# Side-chain edits to a minibinder for a Vibrio lysozyme inhibitor domain

The target was a C-type lysozyme inhibitor domain-containing protein from Vibrio: MKPYFLMFLPLTVAAYEPVMIACPVNEEVTVSWEVKEDSLIHKIDSNRSALQSNTYTITNKNLFGELKFQNQDGDRFTTGDIMWRENANYLYTRFAVLNGKGELMSAQVQELKNCTFD

The starting design was a 71-residue minibinder: QINLYALEPVFKDPEAKNILVSAIEKARKGEDVKKNKEIVKKVLKSFGFSEEEAEDIYMVLYVYGEFFFPQ

Backbone model:
């Protein structure tokens, strides 16, 4: 009986998997995130065409739908986090942009609802 | 896919930049959405963007809001 109980405990580790999250912003525009092992792909698409794509490096992630990301593009350093709750069709994100001196240039908090998860 | 570096001349014009930021933020708050979208597109077209380009750029700016415009 003892060995069978130990075999059930690891299932929480196997619950994490790559996630594609898509959130409508308005009737024409959808924002999406693809969560890979080490990268986060952020896209903006309209009904007509693909508009923008950005790739970030994931610096930390956990099993509870939270991750931190960053990207260095010349002197522009973007960093942030996202949190999602699949059961609530919800995503929350924070972005910050710093200049080459480490000074905060811009920051945003965005809350998105009606998100779909794959 | 939109080349956002093509927007540099617009952002270097302080009057144009301020009009875009104001109109985008009003549209994001639900204030006169159709009117403010047309304001943004008119400014972009005055810099040589086509109707289709202005439409697509507007949608990207709508997603980012003021965050996209560095100080």
């Amino acid at each position: 009986m003892k060995p069978y109980f130990l075999m059930f405990l690891p299932l929480t580790v196997a619950a994490y998997e790559p996630v594609m999250i898509a959130c409508p912003v308005n009737e024409e525009v959808t924002v999406s995130w693809e969560v890979k092992e080490d990268s986060l792909i952020h896209k903006i698409d309209s009904n007509r065409s693909a508009l923008q794509s950005n790739t970030y490096t994931i610096t930390n992630k956990n099993l509870f739908g939270e991750l931190k990301f960053q990207n260095q593009d010349g002197d522009r350093f973007t960093t942030g986090d996202i949190m999602w709750r699949e059961n609530a069709n919800y995503l929350y994100t924070r972005f910050a942009v710093l200049n080459g001196k480490g000074e905060l240039m811009s920051a945003q908090v965005q809350e998105l609802k009606n998100c779909t998860f794959d | 896919q939109i080349n956002l570096y093509a927007l540099e001349p617009v952002f270097k014009d302080p009057e144009a930049k301020n009009i875009l930021v104001s109109a985008i933020e009003k549209a994001r708050k639900g204030e006169d959405v159709k009117k403010n979208k047309e304001i943004v597109k008119k400014v972009l077209k005055s810099f040589g963007f086509s109707e289709e380009e202005a439409e697509d750029i507007y949608m990207v700016l709508y997603v980012y809001g003021e965050f996209f415009f560095p100080q």

The site lay mainly on the target's strands, where hydrophobic V29, V31, I44 and L51 sat among polar residues such as Q52 and Q108, with charged E28 and R48 in adjoining loops. The binder met it with its fourth helix, the strand that follows, and its N-terminal loop.

Every structure and binding effect described here was computed rather than measured. Each design was compared with the reference, the best design up to that point, and its edits were carried forward only if it became the new reference.

## R28L/Y62M

As a result of R28L/Y62M, predicted affinity decreased. Binder Y62, in the fourth helix, had rested against target V25 and N26, whereas methionine only grazed V25 and Q110. Binder R28, in the second helix, had been marginal, and leucine made no stable contact. Losing the broad aromatic face was the likelier cause.

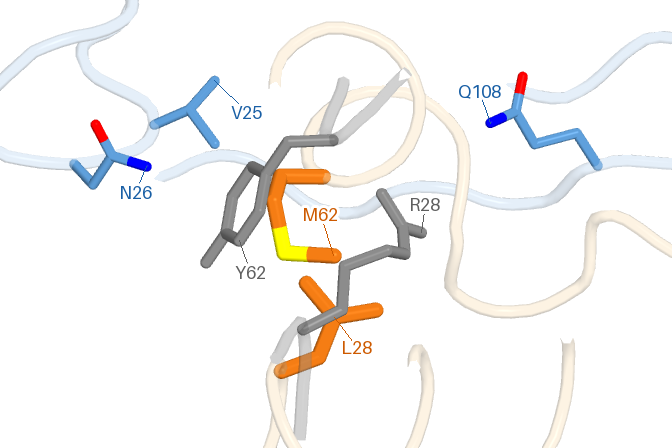
Binder edits Y62M/R28L near target V25, N26 and Q108, with old side chains gray, new ones orange and target residues blue. Here and below, any dashes link polar atoms that lie close in one sampled model; the text counts only contacts that most of the models share.

## E52L/D56L/V60L

E52L/D56L/V60L pushed predicted binding sharply downward, and no reliable pose emerged. Within the fourth helix, binder D56 had formed a salt bridge with target R48, E52 had brushed that arginine, and V60 had lain against target L51. Leucine cannot pair with a charge, which may explain the loss.

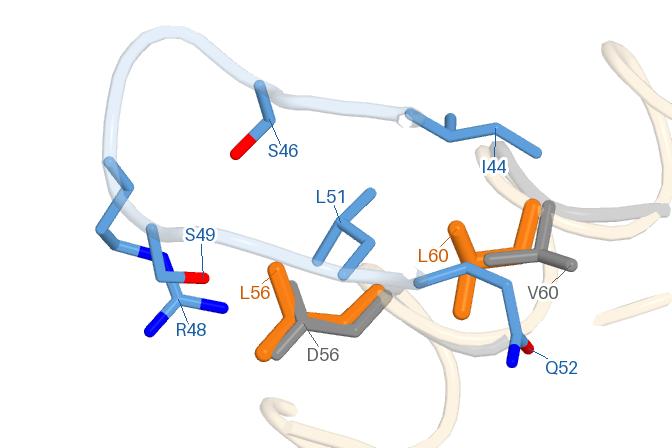
V60L/D56L overlaid on the reference pose, near target R48, L51 and Q52.

## V63Y/F68M

The model indicated that V63Y/F68M greatly weakened the interface, leaving the binder's placement uncertain. Binder V63 had fitted against target V31 and I44, while F68, on the binder's strand, scarcely reached target R76. Tyrosine was plausibly too bulky for the hydrophobic space that valine occupied.

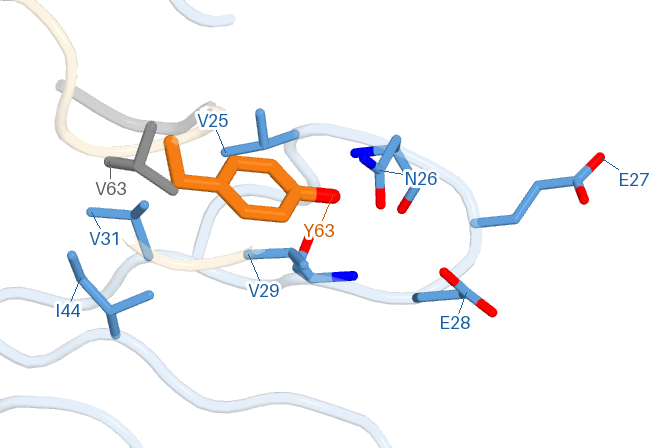
V63Y overlaid on the reference pose, near target V29, V31 and I44.

## I2T/L4T/K37L

With I2T/L4T/K37L, predicted affinity fell, and no pose could be trusted. In the binder's N-terminal loop, I2 had contacted target L51 through both side chain and backbone, and L4 had leaned on target Q52. Threonine offers less nonpolar surface, which perhaps loosened the loop. Binder K37, in the third helix, had only skimmed target E28.

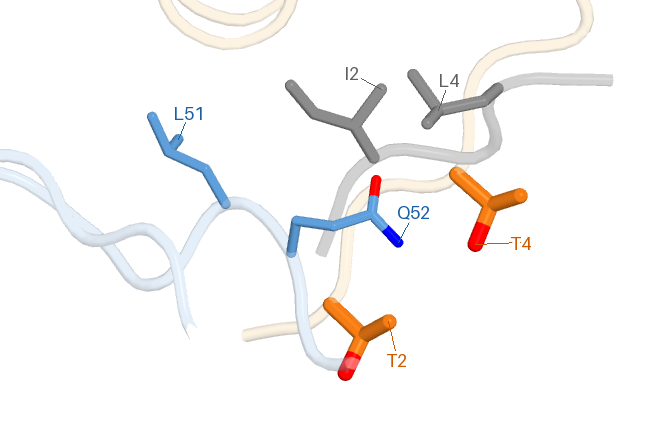
I2T/L4T overlaid on the reference pose, near target L51 and Q52.

## Q1I/Y64N/P70I

Q1I/Y64N/P70I drove predicted binding down. Binder Y64, on the fourth helix, had covered target H42 and I44 and hydrogen-bonded to N54; the shorter asparagine reached only Q108, suggesting that the ring mattered. Binder I1 preserved the contact with target Q52, but I70 largely lost proline's contact with target M105.

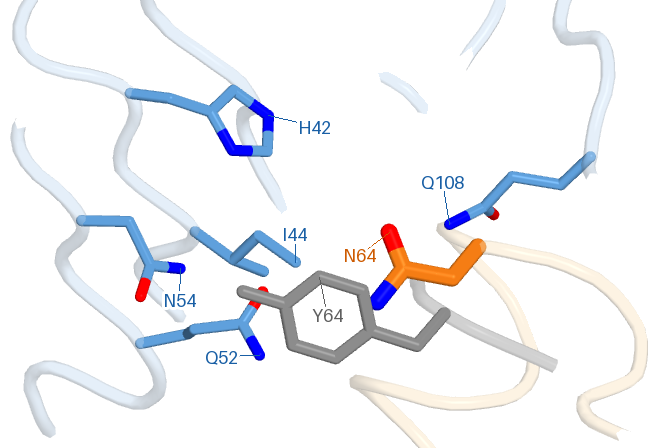
Y64N among target H42, I44, Q52, N54 and Q108.

## D56E/Y62R

In the model, D56E/Y62R severely weakened the interface and yielded no dependable pose. Glutamate kept the charge that binder D56 had presented to target R48, but on a longer side chain. Arginine replaced the ring that had lain on target V25 and N26. Either altered salt-bridge geometry or lost packing could have been responsible.

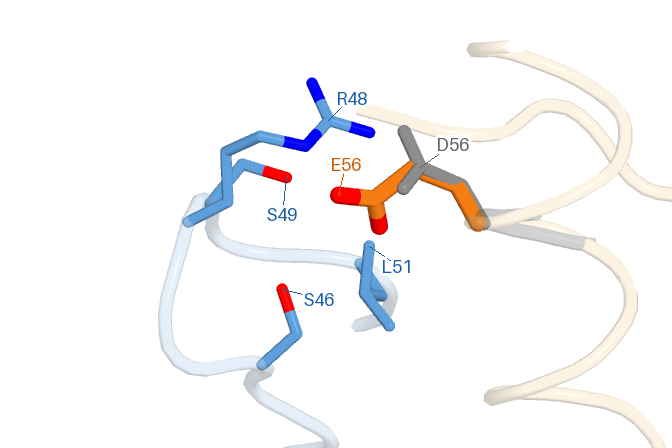
D56E overlaid on the reference pose, near target S46, R48 and L51.

## Q1F/F67S

Following Q1F/F67S, predicted affinity rose, and this design became the reference. Binder Q1 had rested on target Q52, whereas phenylalanine spread across A50, L51 and S53. On the binder's strand, S67 retained target Q108 but gave up phenylalanine's contacts with F95, V97 and S106. The new terminal packing may have outweighed that loss, although neither edit was tested alone.

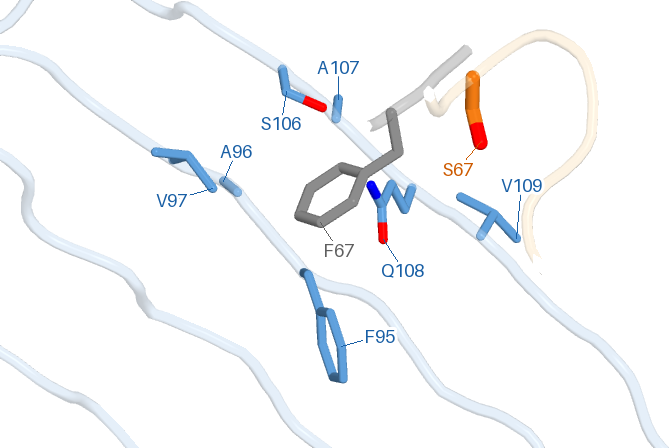
F67S beside target F95, V97, S106 and Q108.

## L4F/Y64R

L4F/Y64R sent predicted binding steeply downward, without a credible pose. In the reference, binder Y64 lay against target I44 and Q108 and hydrogen-bonded to Q52, which binder L4 also touched. A flexible, charged arginine was probably a poor substitute for a ring beside I44, though the larger residue at position 4 may have contributed.

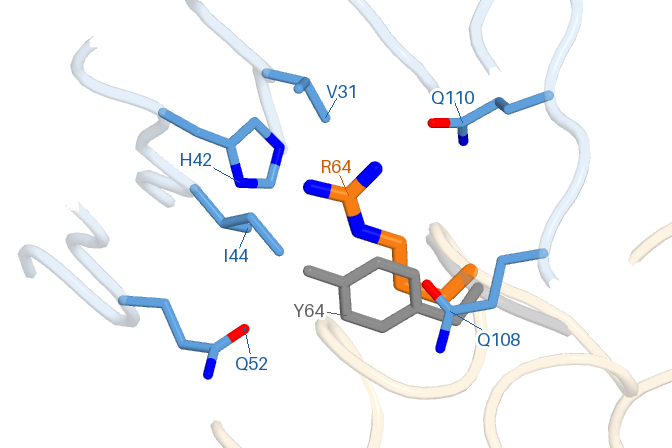
Y64R overlaid on the reference pose, near target I44, Q52 and Q108.

## Y64H/S67I

The model suggested that Y64H/S67I weakened the interface. Binder H64 preserved the packing on target I44 and the hydrogen bond to Q52, but no longer covered Q108. Binder I67 also left Q108 and only brushed target M105. Histidine thus seemed to reproduce only part of tyrosine's role.

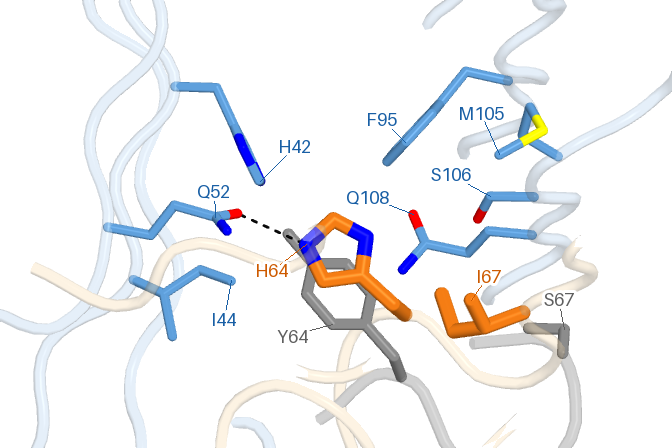
Y64H/S67I near target I44, Q52, M105 and Q108.

## I2K/V63S

Under I2K/V63S, predicted affinity dropped markedly, and the pose was unresolved. Binder V63 had sat among target V29, V31 and I44, where serine's hydroxyl would probably lack a partner. Binder I2 had bonded to target L51 through its backbone, which lysine could in principle also do.

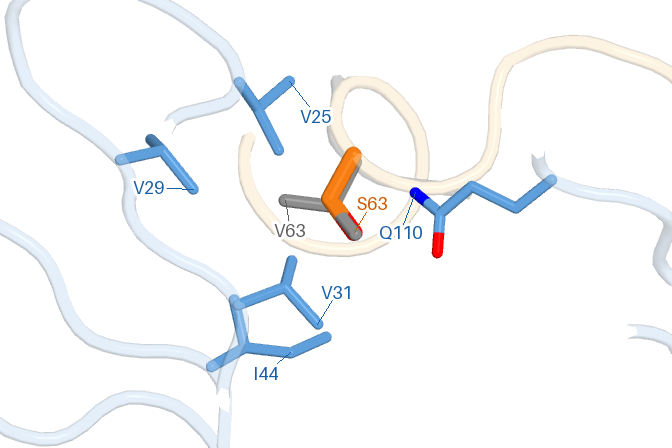
V63S near target V29, V31, I44 and Q110.

## L4K/M59D

L4K/M59D moved predicted binding upward, and both edits entered the reference. Binder M59, in the fourth helix, had lain against target E28 and V29. Aspartate kept V29, reached L51 and formed a salt bridge with R48, which plausibly outweighed its proximity to the like-charged E28. Binder K4 abandoned target Q52, and binder F1 lost most of its packing.

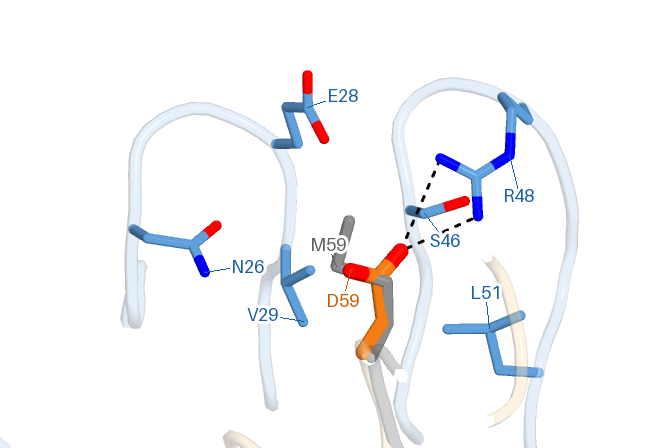
M59D among target E28, V29, R48 and L51.

## F1Q/V63A

According to the model, F1Q/V63A weakened the interface considerably. Binder A63 kept target I44 and a backbone hydrogen bond to Q110, but lost V31. Binder Q1 bonded to the backbone of target S53, where F1 had only skimmed L51 and Q52. A salt bridge between binder K37 and target E28 also disappeared. These modest changes did not clearly account for so large a decline.

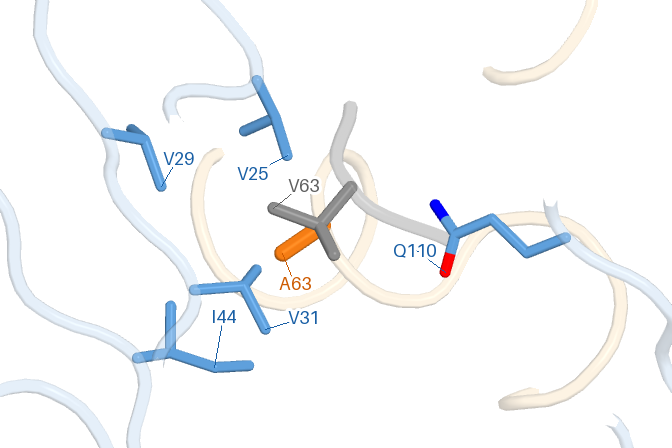
V63A near target V31, I44 and Q110.

## F1Y/V63G

As a result of F1Y/V63G, predicted affinity fell steeply, and no convincing pose remained. Tyrosine added a hydroxyl to the binder's lightly engaged terminal ring. Glycine removed the side chain that had met target V31 and I44 and, being a poor helix former, may also have destabilized the fourth helix.

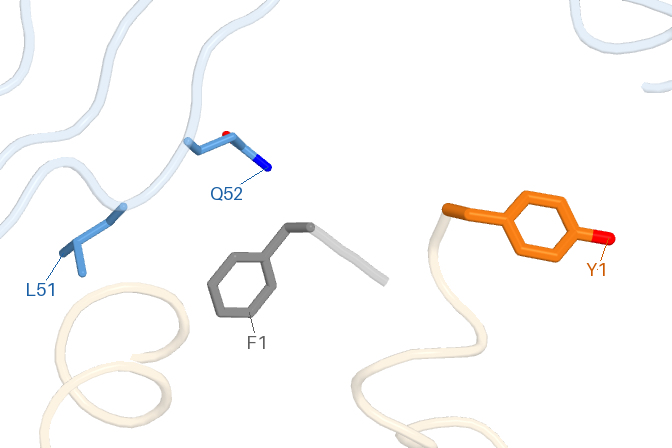
F1Y overlaid on the reference pose, near target L51 and Q52.

## D59Y/Q71S

D59Y/Q71S shifted predicted binding downward. Binder Y59 packed broadly across target E28, V29, S46 and L51, but forfeited the salt bridge to R48. The binder's C-terminal residue only grazed target M105 before and after the edit. Charge pairing therefore appeared more valuable than bulk at position 59.

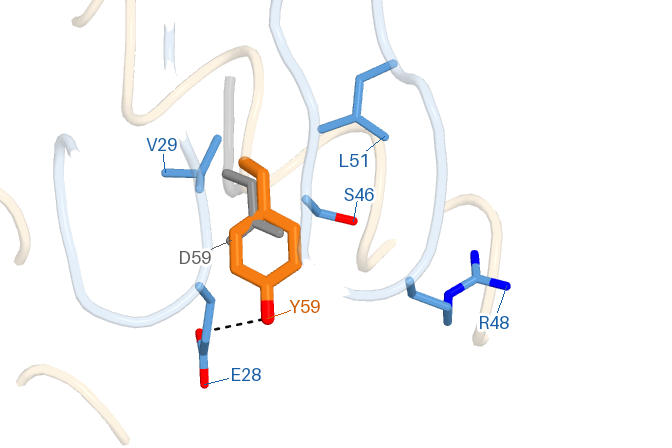
D59Y among target E28, V29, S46, R48 and L51.

## K4S/D59R

The modelled interface was much weaker with K4S/D59R, and no pose was reliable. Binder K4 had no stable target contact to lose. Arginine at binder position 59, however, replaced a partner of target R48 with a like charge, a probable source of repulsion despite the nearby target E28.

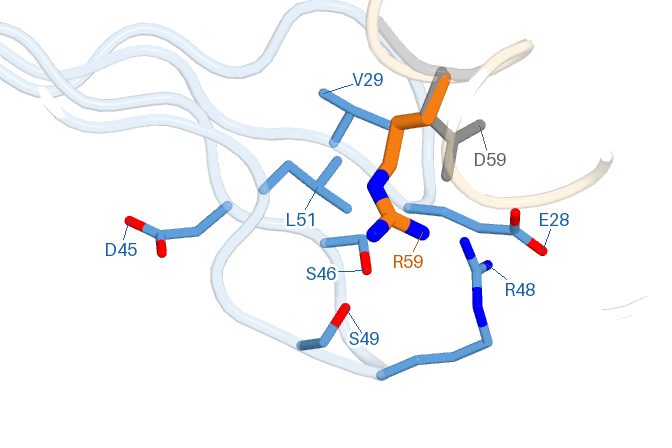
D59R overlaid on the reference pose, near target E28, V29, R48 and L51.

## D56Q/Y64D

After D56Q/Y64D, predicted affinity was far lower and the binder's position uncertain. Glutamine neutralized binder D56, a partner of target R48. Aspartate put a short, charged group where binder Y64 had covered target I44, Q52 and Q108. Either loss could have sufficed.

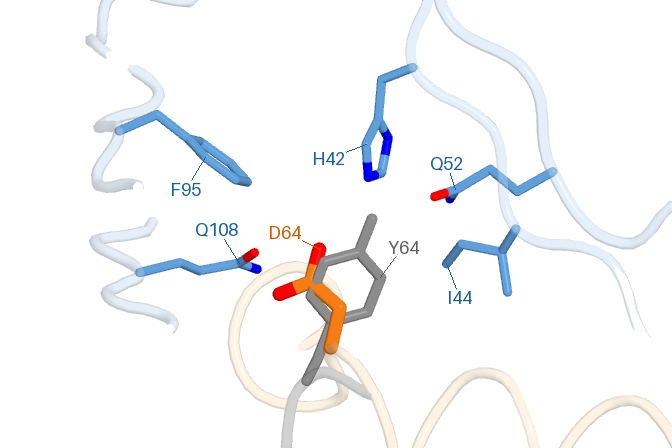
Y64D overlaid on the reference pose, near target I44, Q52 and Q108.

## V63H/S67E

V63H/S67E pushed predicted binding far down, with no trustworthy pose. Histidine brought a larger, polar ring to binder position 63, which probably fitted poorly against target V31 and I44. Glutamate introduced a charge where binder S67 had rested on target Q108.

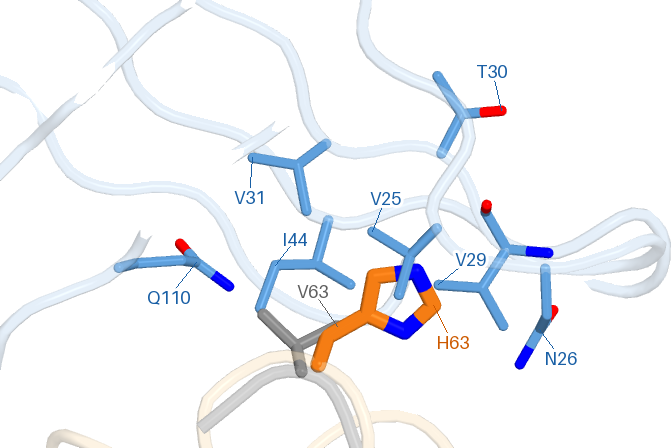
V63H overlaid on the reference pose, near target V29, V31 and I44.

## F1Q/G65S

The model indicated that F1Q/G65S substantially weakened the interface. Binder Q1, like F1, touched the target only lightly, and neither glycine nor serine at position 65 made a stable contact. The contacts did not explain the result; the loop after the fourth helix may have depended on glycine's flexibility.

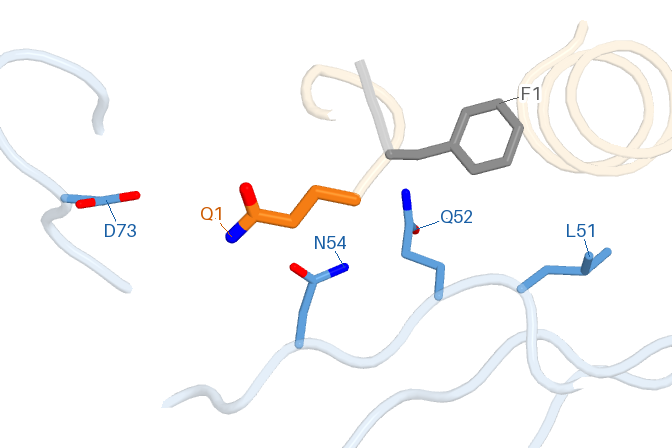
F1Q near target L51, Q52, N54 and D73.

## V60I/V63A/S67F

With V60I/V63A/S67F, predicted affinity rose greatly, and this design became the reference. Binder I60 extended valine's packing from target L51 to Q52. Binder A63 lost target V31 but kept I44 and the backbone bond to Q110, while the restored F67 lay on Q108, as serine had.

The pose also shifted, and binder F1 gained backbone hydrogen bonds to target Q52 and N54 and packing on T78. Because V63A had earlier accompanied a large predicted loss, its value probably depended on context, and no single edit could be credited.

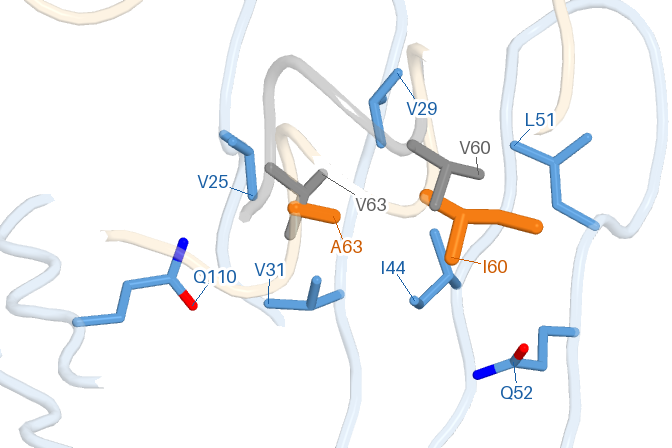
V63A/V60I near target V31, I44, L51, Q52 and Q110.

## The resulting design

The best design overall carried Q1F/L4K/M59D/V60I/V63A: FINKYALEPVFKDPEAKNILVSAIEKARKGEDVKKNKEIVKKVLKSFGFSEEEAEDIYDILYAYGEFFFPQ

Its predicted binding far exceeded that of the starting design, and its interface was modelled with confidence.

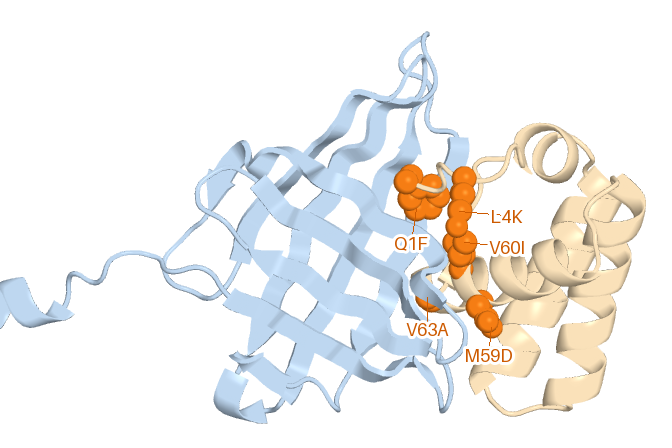
The final complex, with the target pale blue, the binder pale orange and side chains that differ from the start as orange spheres.

## What the predictions favored

The predictions favored a binder whose fourth helix presented acidic residues to target R48 and close-fitting nonpolar groups to the neighboring strands. Binder E55, D56 and D59 all paired with R48 in the final model. Aspartate was preferred at 56 and 59, and isoleucine at 60 suited target L51 and Q52. Position 63, facing target I44, called for a small nonpolar residue, valine or alanine according to context. Tyrosines were favored at 62, over target V25 and N26, and at 64, where the ring covered target H42, I44 and F95 and bonded to Q52.

On the flanks, binder F1 lay against target T78, F95, V97 and Q108, and binder F67 against Q108. The backbones of binder E66 and F68 paired with target V109 and A107, and binder P70 rested on target M105.

Since edits were always combined, the cautions remain inferences. The predictions argued against removing the acids near target R48 or placing a positive charge there, against glycine, polar or bulky residues at binder position 63, and against replacing either tyrosine, F1 or G65.